The binder covers a helical face of the target, a DUF2007 domain-containing protein from Bacteroidota, together with the edge of a strand and the acidic tail that ends the chain.

The target sequence: MKENWIKIYSSQDLVKVKIAEDVLKQNGIESHILNKPDSMLPMLGEAELYTLPEKAEAARKVLQENDMLD

The starting binder, a nanobody: QVKLEESGGGSVQAGGSLRLSCAASGHIGIRLTMGWFRQVPGKEREGVARINSVFDRTWYADSVRDRFTISQDNAKNTVYLQMNSLKLEDTAIYYCTLRVLDLYGPDGLYDVWGQGTQVTVSS

Numbering runs sequentially along each chain, without an antibody scheme. The target's helices present Lys16, Ile19, Asp22, Val23, Gln26 and Asn66, its strand adds Tyr9, and its tail runs from Asp67 to Asp70. All structures and outcomes here come from comparing computed models, and none is measured. Each design is built on the best so far, the incumbent, and judged against it.

## Position 54

Binder Val54, in CDR2, only grazes target Lys16 and Ile19, so what does V54L do? It gives a better predicted binder and becomes the incumbent. Leucine's contact is just as light, but binder Thr33 gains hydrogen bonds to target Asp67 and the backbone of Asn66, while binder Leu32 leaves Asn66. The benefit may come from a small shift in how the loops sit.

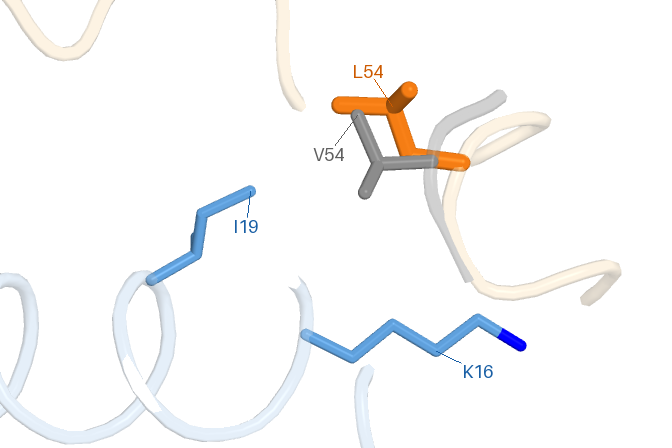
V54L beside target Lys16 and Ile19, with the old side chain gray, the new one orange and target residues blue. Only one of the repeated predictions is pictured each time, with dashes for its possible hydrogen bonds; the text goes by what most predictions agree on, which may be fewer bonds.

## Positions 33, 54 and 108

What happens with T33S+L54Y+G108Q, when binder Thr33 holds those hydrogen bonds, Leu54 brushes target Lys16 and Ile19, and Gly108 skims target Gln26? The design is a far poorer predicted binder and is set aside. It has no reliable placement on the target. Tyrosine or glutamine may be too bulky, but the replacements cannot be judged separately.

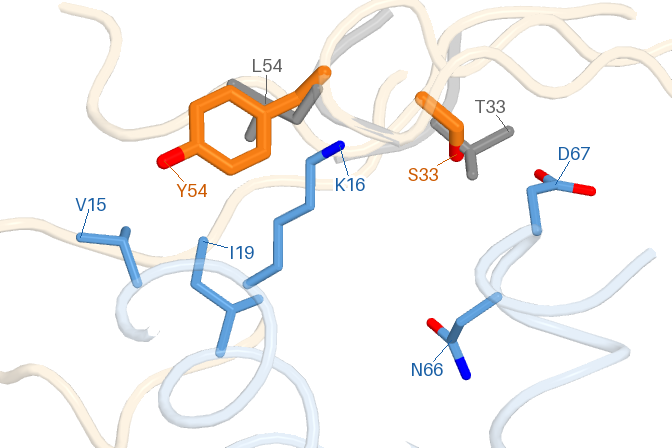
L54Y and T33S with target Val15, Lys16, Ile19, Asn66 and Asp67.

## Position 105

Binder Gly105, in CDR3, has no lasting target contact; does G105I make a difference? Predicted binding is about the same, and the incumbent stays. Isoleucine just reaches target Gln26, and the backbone of binder Gly108 gains a hydrogen bond to that residue, apparently too little to matter.

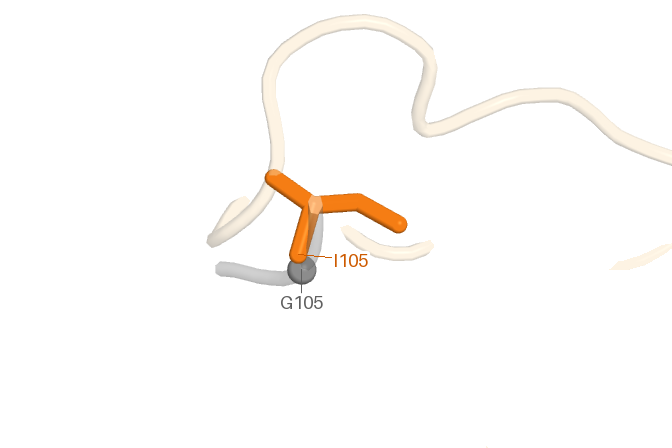
G105I, with no target residue near enough to draw.

## Positions 30, 55 and 99

Binder Ile30 rests on target Ile19, Phe55 nestles among target Tyr9, Lys16, Ile19 and Met68, and Arg99 hydrogen-bonds to target Asn66. How does I30L+F55L+R99F fare? A much poorer predicted binder results, and it is dropped. The model cannot place it with confidence. Losing the broad ring at 55 or the hydrogen-bond donor at 99 could each contribute.

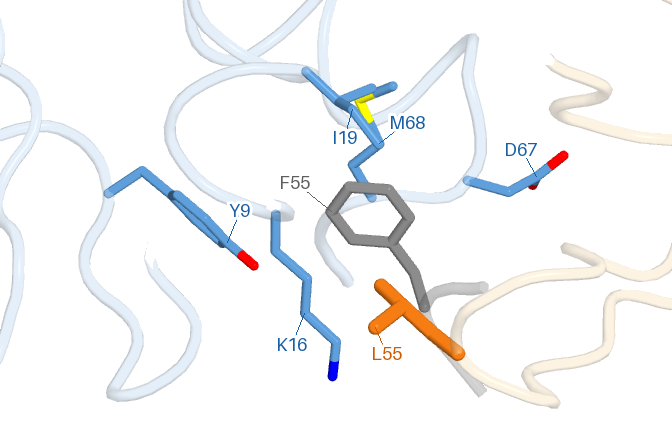
F55L laid onto the earlier pose, with target Tyr9, Lys16, Ile19, Asp67 and Met68.

## Positions 32, 99 and 103

What about L32F+R99H+L103H, where binder Leu32 lies against target Met68, Arg99 bonds to target Asn66, and Leu103 leans on target Asp22 and Gln26? This is a far poorer predicted binder, with no dependable pose, so the incumbent remains. Histidine lacks arginine's reach, and phenylalanine may crowd its site, though neither effect is isolated.

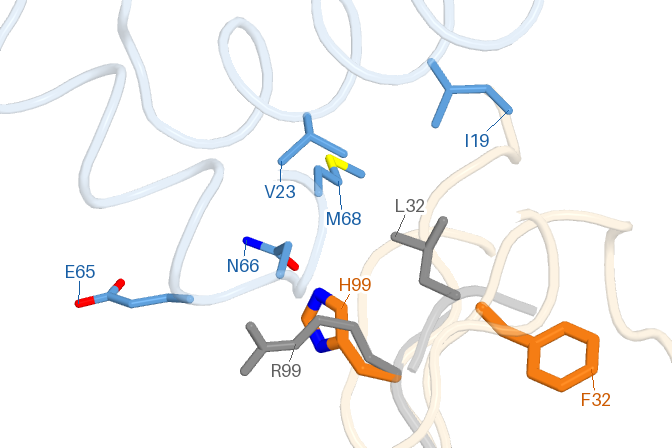
R99H and L32F laid onto the earlier pose, with target Ile19, Val23, Glu65, Asn66 and Met68.

## Position 107

Binder Asp107 makes no steady contact, so what follows when D107N removes its charge? The design is neither a better nor a poorer predicted binder and is not kept. Asparagine also stays clear of the target, which probably explains the indifference.

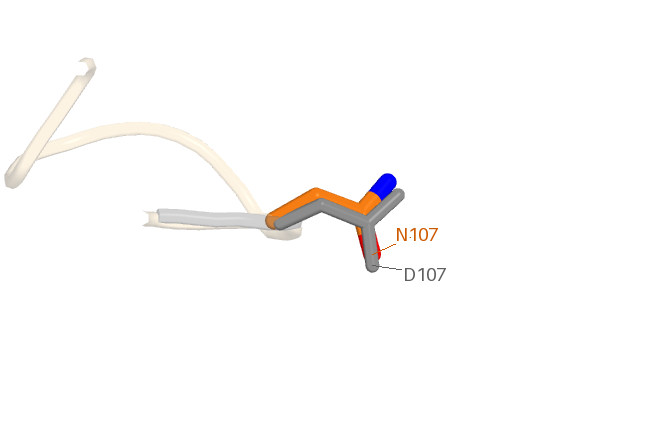
D107N, with no target residue within drawing range.

## Position 57

In the incumbent, binder Arg57 lies along target Asp67, Met68 and Leu69, hydrogen-bonds to the Met68 backbone and forms a salt bridge with Asp70. What does R57G do? It makes a far poorer predicted binder, which is discarded.

Glycine merely brushes Asp67. Binder Thr33 loses its hydrogen bonds, binder Leu32 trades target Met68 for Asn66, and a new bond from binder Arg50 to the target Glu65 backbone does not compensate. Arginine probably suits this tail because its long stem provides packing while its positive tip meets an acid.

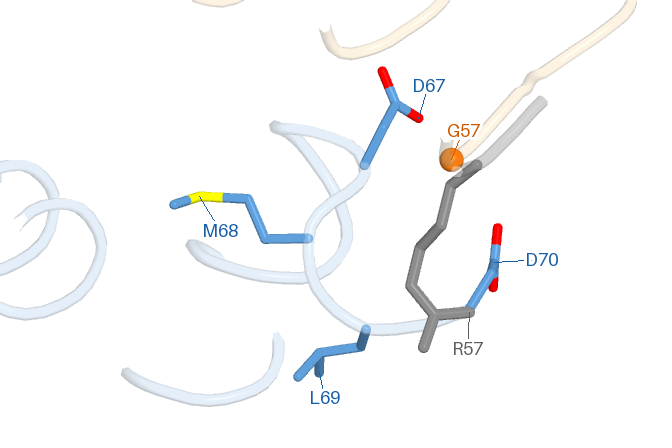
R57G beside target Asp67, Met68, Leu69 and Asp70.

## Position 104

Does it matter if Y104S takes the ring from binder Tyr104, which has no stable target contact? Predicted binding is essentially unchanged, and the incumbent stands. Serine makes no steady contact either, so the ring seems dispensable for this interface.

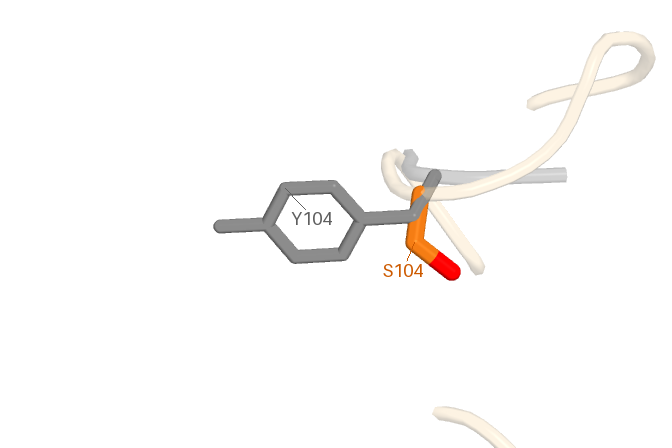
Y104S, with no target residue close enough to show.

## Position 103

Binder Leu103 sits against target Asp22 and Gln26; what does L103H do alone? It is an equally good predicted binder and does not displace the incumbent. Histidine touches Asp22 and hydrogen-bonds to it but gives up Gln26, plausibly an even trade. This points to L32F or R99H as the likelier trouble in the earlier combination.

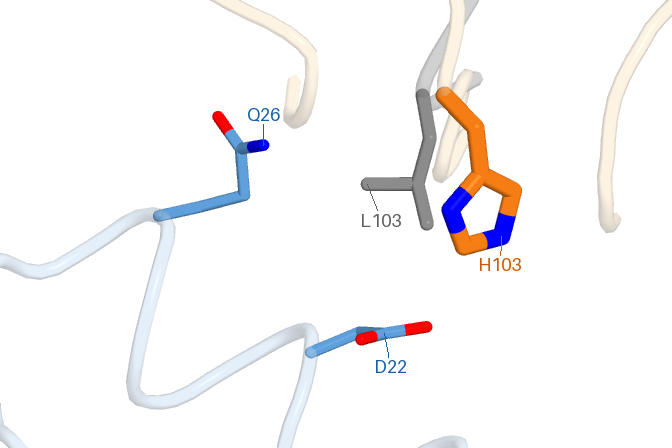
L103H with target Asp22 and Gln26.

## Positions 30, 50 and 109

Binder Ile30 touches target Ile19, Arg50 makes a salt bridge with target Asp67, and Leu109 rests on target Gln26. Where does I30F+R50K+L109H lead? It leads to a much poorer predicted binder with an uncertain pose, and is left behind. Lysine keeps the charge but lacks arginine's flat, branched tip, although either new ring could equally be responsible.

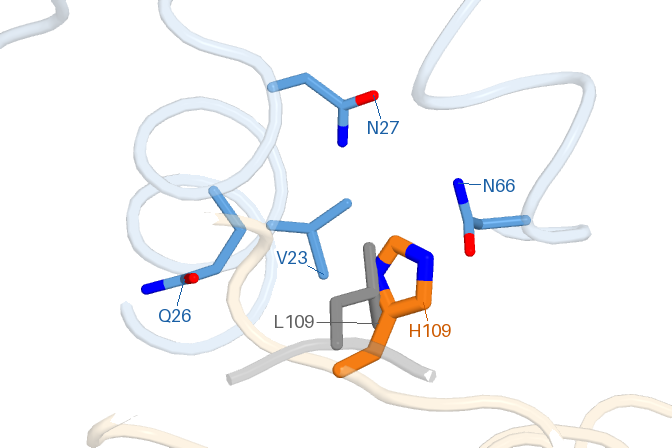
L109H laid onto the earlier pose, with target Val23, Gln26, Asn27 and Asn66.

## Positions 32, 57 and 108

How does L32Y+R57H+G108S compare, given that binder Leu32 meets target Met68, Arg57 grips the target's tail and Gly108 grazes target Gln26? The incumbent holds, for this is a far poorer predicted binder. No trustworthy pose emerges. Histidine is short and mostly uncharged, so losing the salt bridge to target Asp70 is a reasonable suspect, though not the only one.

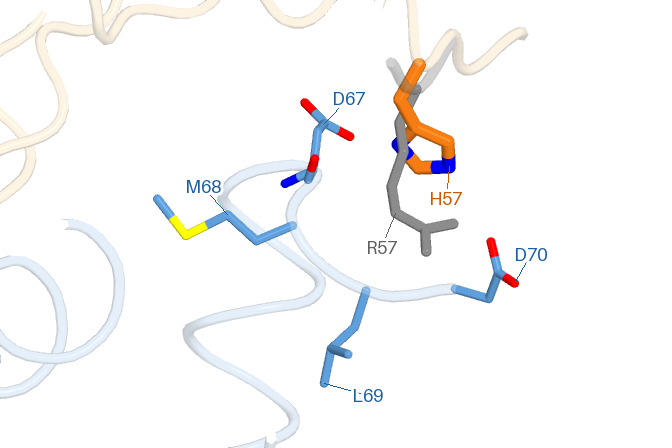
R57H laid onto the earlier pose, with target Asp67, Met68, Leu69 and Asp70.

## Positions 50, 99 and 108

Binder Arg50 pairs with target Asp67, Arg99 bonds to target Asn66, and Gly108 skirts target Gln26, so what comes of R50S+R99E+G108K? The result is a far poorer predicted binder that cannot be placed reliably and is not retained. Removing both arginines and adding an acid near an acidic tail is probably unfavorable, whatever the lysine contributes.

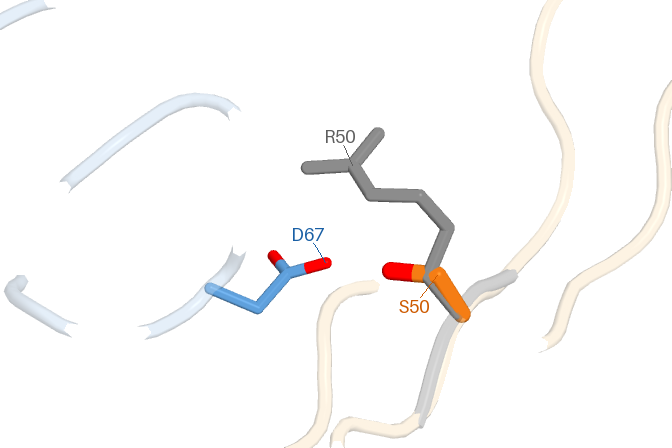
R50S laid onto the earlier pose, with target Asp67.

## Positions 57, 99 and 108

What if R57I+R99L+G108K alters binder Arg57 on the target's tail, Arg99 at target Asn66 and Gly108 near target Gln26? The design is a much poorer predicted binder, without a settled pose, and the incumbent continues. Isoleucine and leucine can pack, but their side chains form neither salt bridges nor hydrogen bonds, which may account for the loss.

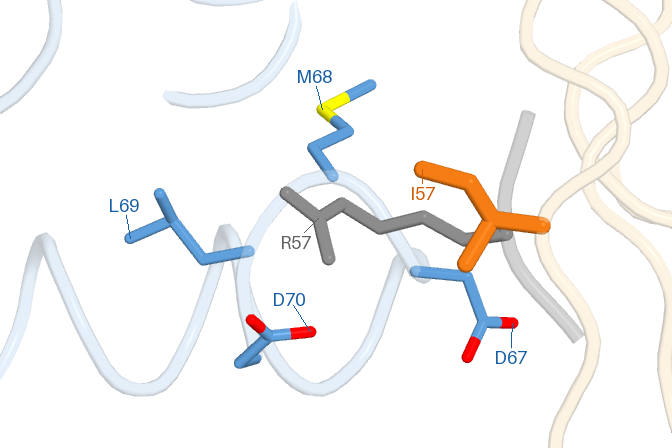
R57I laid onto the earlier pose, with target Asp67, Met68, Leu69 and Asp70.

## Positions 54, 55 and 99

Binder Leu54 skims target Lys16 and Ile19, Phe55 sits between these and target Tyr9 and Met68, and Arg99 reaches target Asn66. What is the effect of L54T+F55Y+R99S? A far poorer predicted binder emerges and is passed over. Its placement is unreliable, perhaps because hydroxyls enter a largely nonpolar patch, or because serine falls short of Asn66.

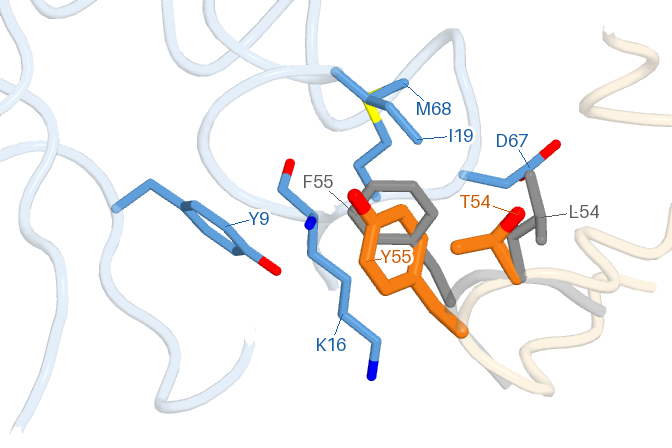
F55Y and L54T laid onto the earlier pose, with target Tyr9, Lys16, Ile19, Asp67 and Met68.

## Positions 54, 58 and 103

What does L54I+T58I+L103P bring, when binder Leu54 brushes target Lys16 and Ile19, Thr58 has no steady contact, and Leu103 meets target Asp22 and Gln26? It is a better predicted binder, and all three replacements pass into the new incumbent.

Ile54 packs against target Ile19, Pro103 keeps contact with target Asp22, and Ile58 stays off the target. Binder Leu32 regains target Asn66 and binder Leu101 settles on target Val23, while binder Thr33 loses its bond to target Asp67. Closer nonpolar packing and a stiffer CDR3 are plausible reasons, but no single replacement can claim the gain.

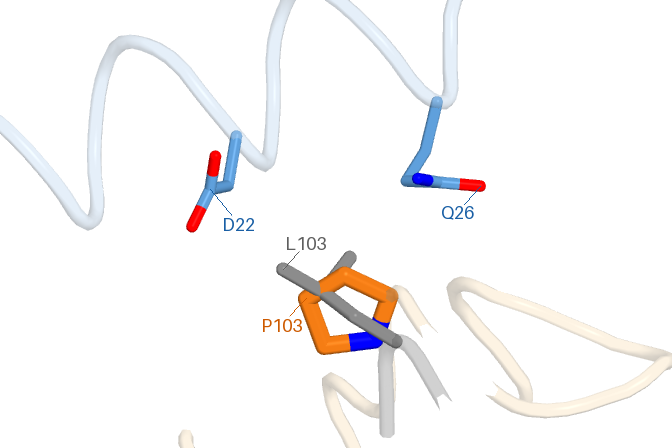
L103P with target Asp22 and Gln26.

## Positions 29, 100 and 105

Binder Gly29, Val100 and Gly105 all lack steady target contacts; what does G29P+V100I+G105I do? This design is a better predicted binder and takes over as incumbent.

Pro29 and Ile100 make no lasting contact, but the backbones of binder Asp102, Ile105 and Gly108 now hydrogen-bond to target Gln26. Binder Arg57 loses its bond to the target Met68 backbone. The replacements may favor a loop shape that cups the glutamine's amide. Since G105I alone changed little earlier, any benefit from it seems to depend on its companions or the newer background.

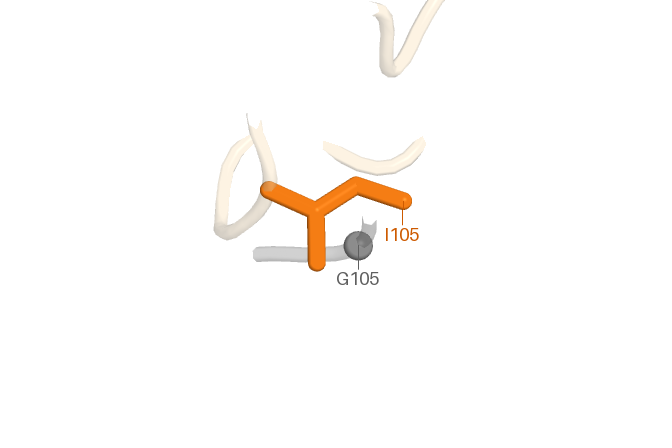
G105I, drawn without target residues because none is near enough.

## Positions 32, 57 and 99

Binder Leu32 now rests on target Asn66, Arg99 bonds to that same residue, and Arg57 follows the target's tail to Asp70. How does L32F+R57N+R99H turn out? It is a far poorer predicted binder, with no credible pose, and is not adopted. The newer loops apparently cannot offset shorter side chains at both arginine sites combined with a bulkier one at 32.

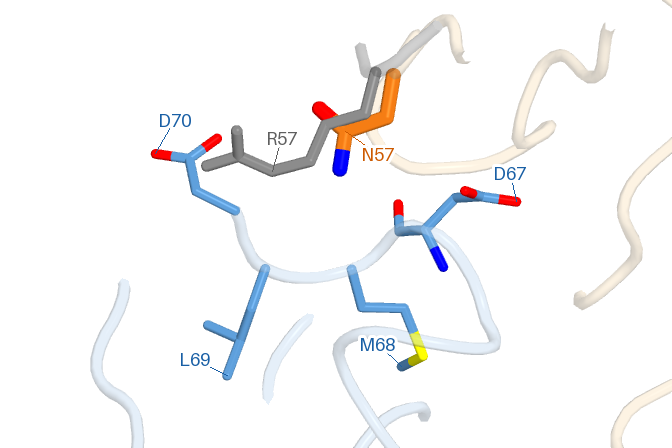
R57N laid onto the earlier pose, with target Asp67, Met68, Leu69 and Asp70.

## What the target asks for

The best design overall carries G29P+V54I+T58I+V100I+L103P+G105I. It is a far better predicted binder than the start, and its interface is modelled with confidence.

Its sequence: QVKLEESGGGSVQAGGSLRLSCAASGHIPIRLTMGWFRQVPGKEREGVARINSIFDRIWYADSVRDRFTISQDNAKNTVYLQMNSLKLEDTAIYYCTLRILDPYIPDGLYDVWGQGTQVTVSS

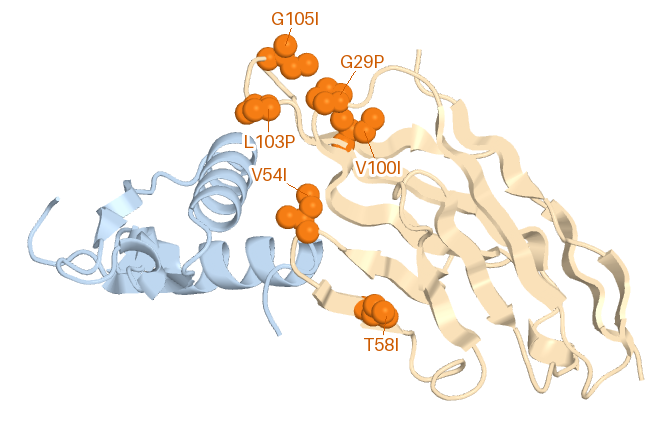
The final complex, with the target pale blue, the binder pale orange and side chains that differ from the start as orange spheres.

At the target's acidic tail, the predictions favor long, positive side chains: binder Arg57 reaching Asp70 and binder Arg50 pairing with Asp67. Nearby, binder Asn52 hydrogen-bonds to the target backbone, while binder Arg99 and Leu32 engage target Asn66. On the patch around target Ile19 and Met68, they favor nonpolar packing from binder Phe55 and Ile54. Along the helix, they favor binder Leu101, Pro103 and Leu109 against target Asp22, Val23 and Gln26, with CDR3 backbone hydrogen bonds to Gln26.

Binder positions 103, 104 and 107 tolerate the single replacements tried. The predictions argue most directly against removing Arg57. They also discourage replacing Arg50, Phe55 or Arg99, or putting a ring at 32 or a side chain at 108, though those changes appear only in combinations and their individual costs remain uncertain.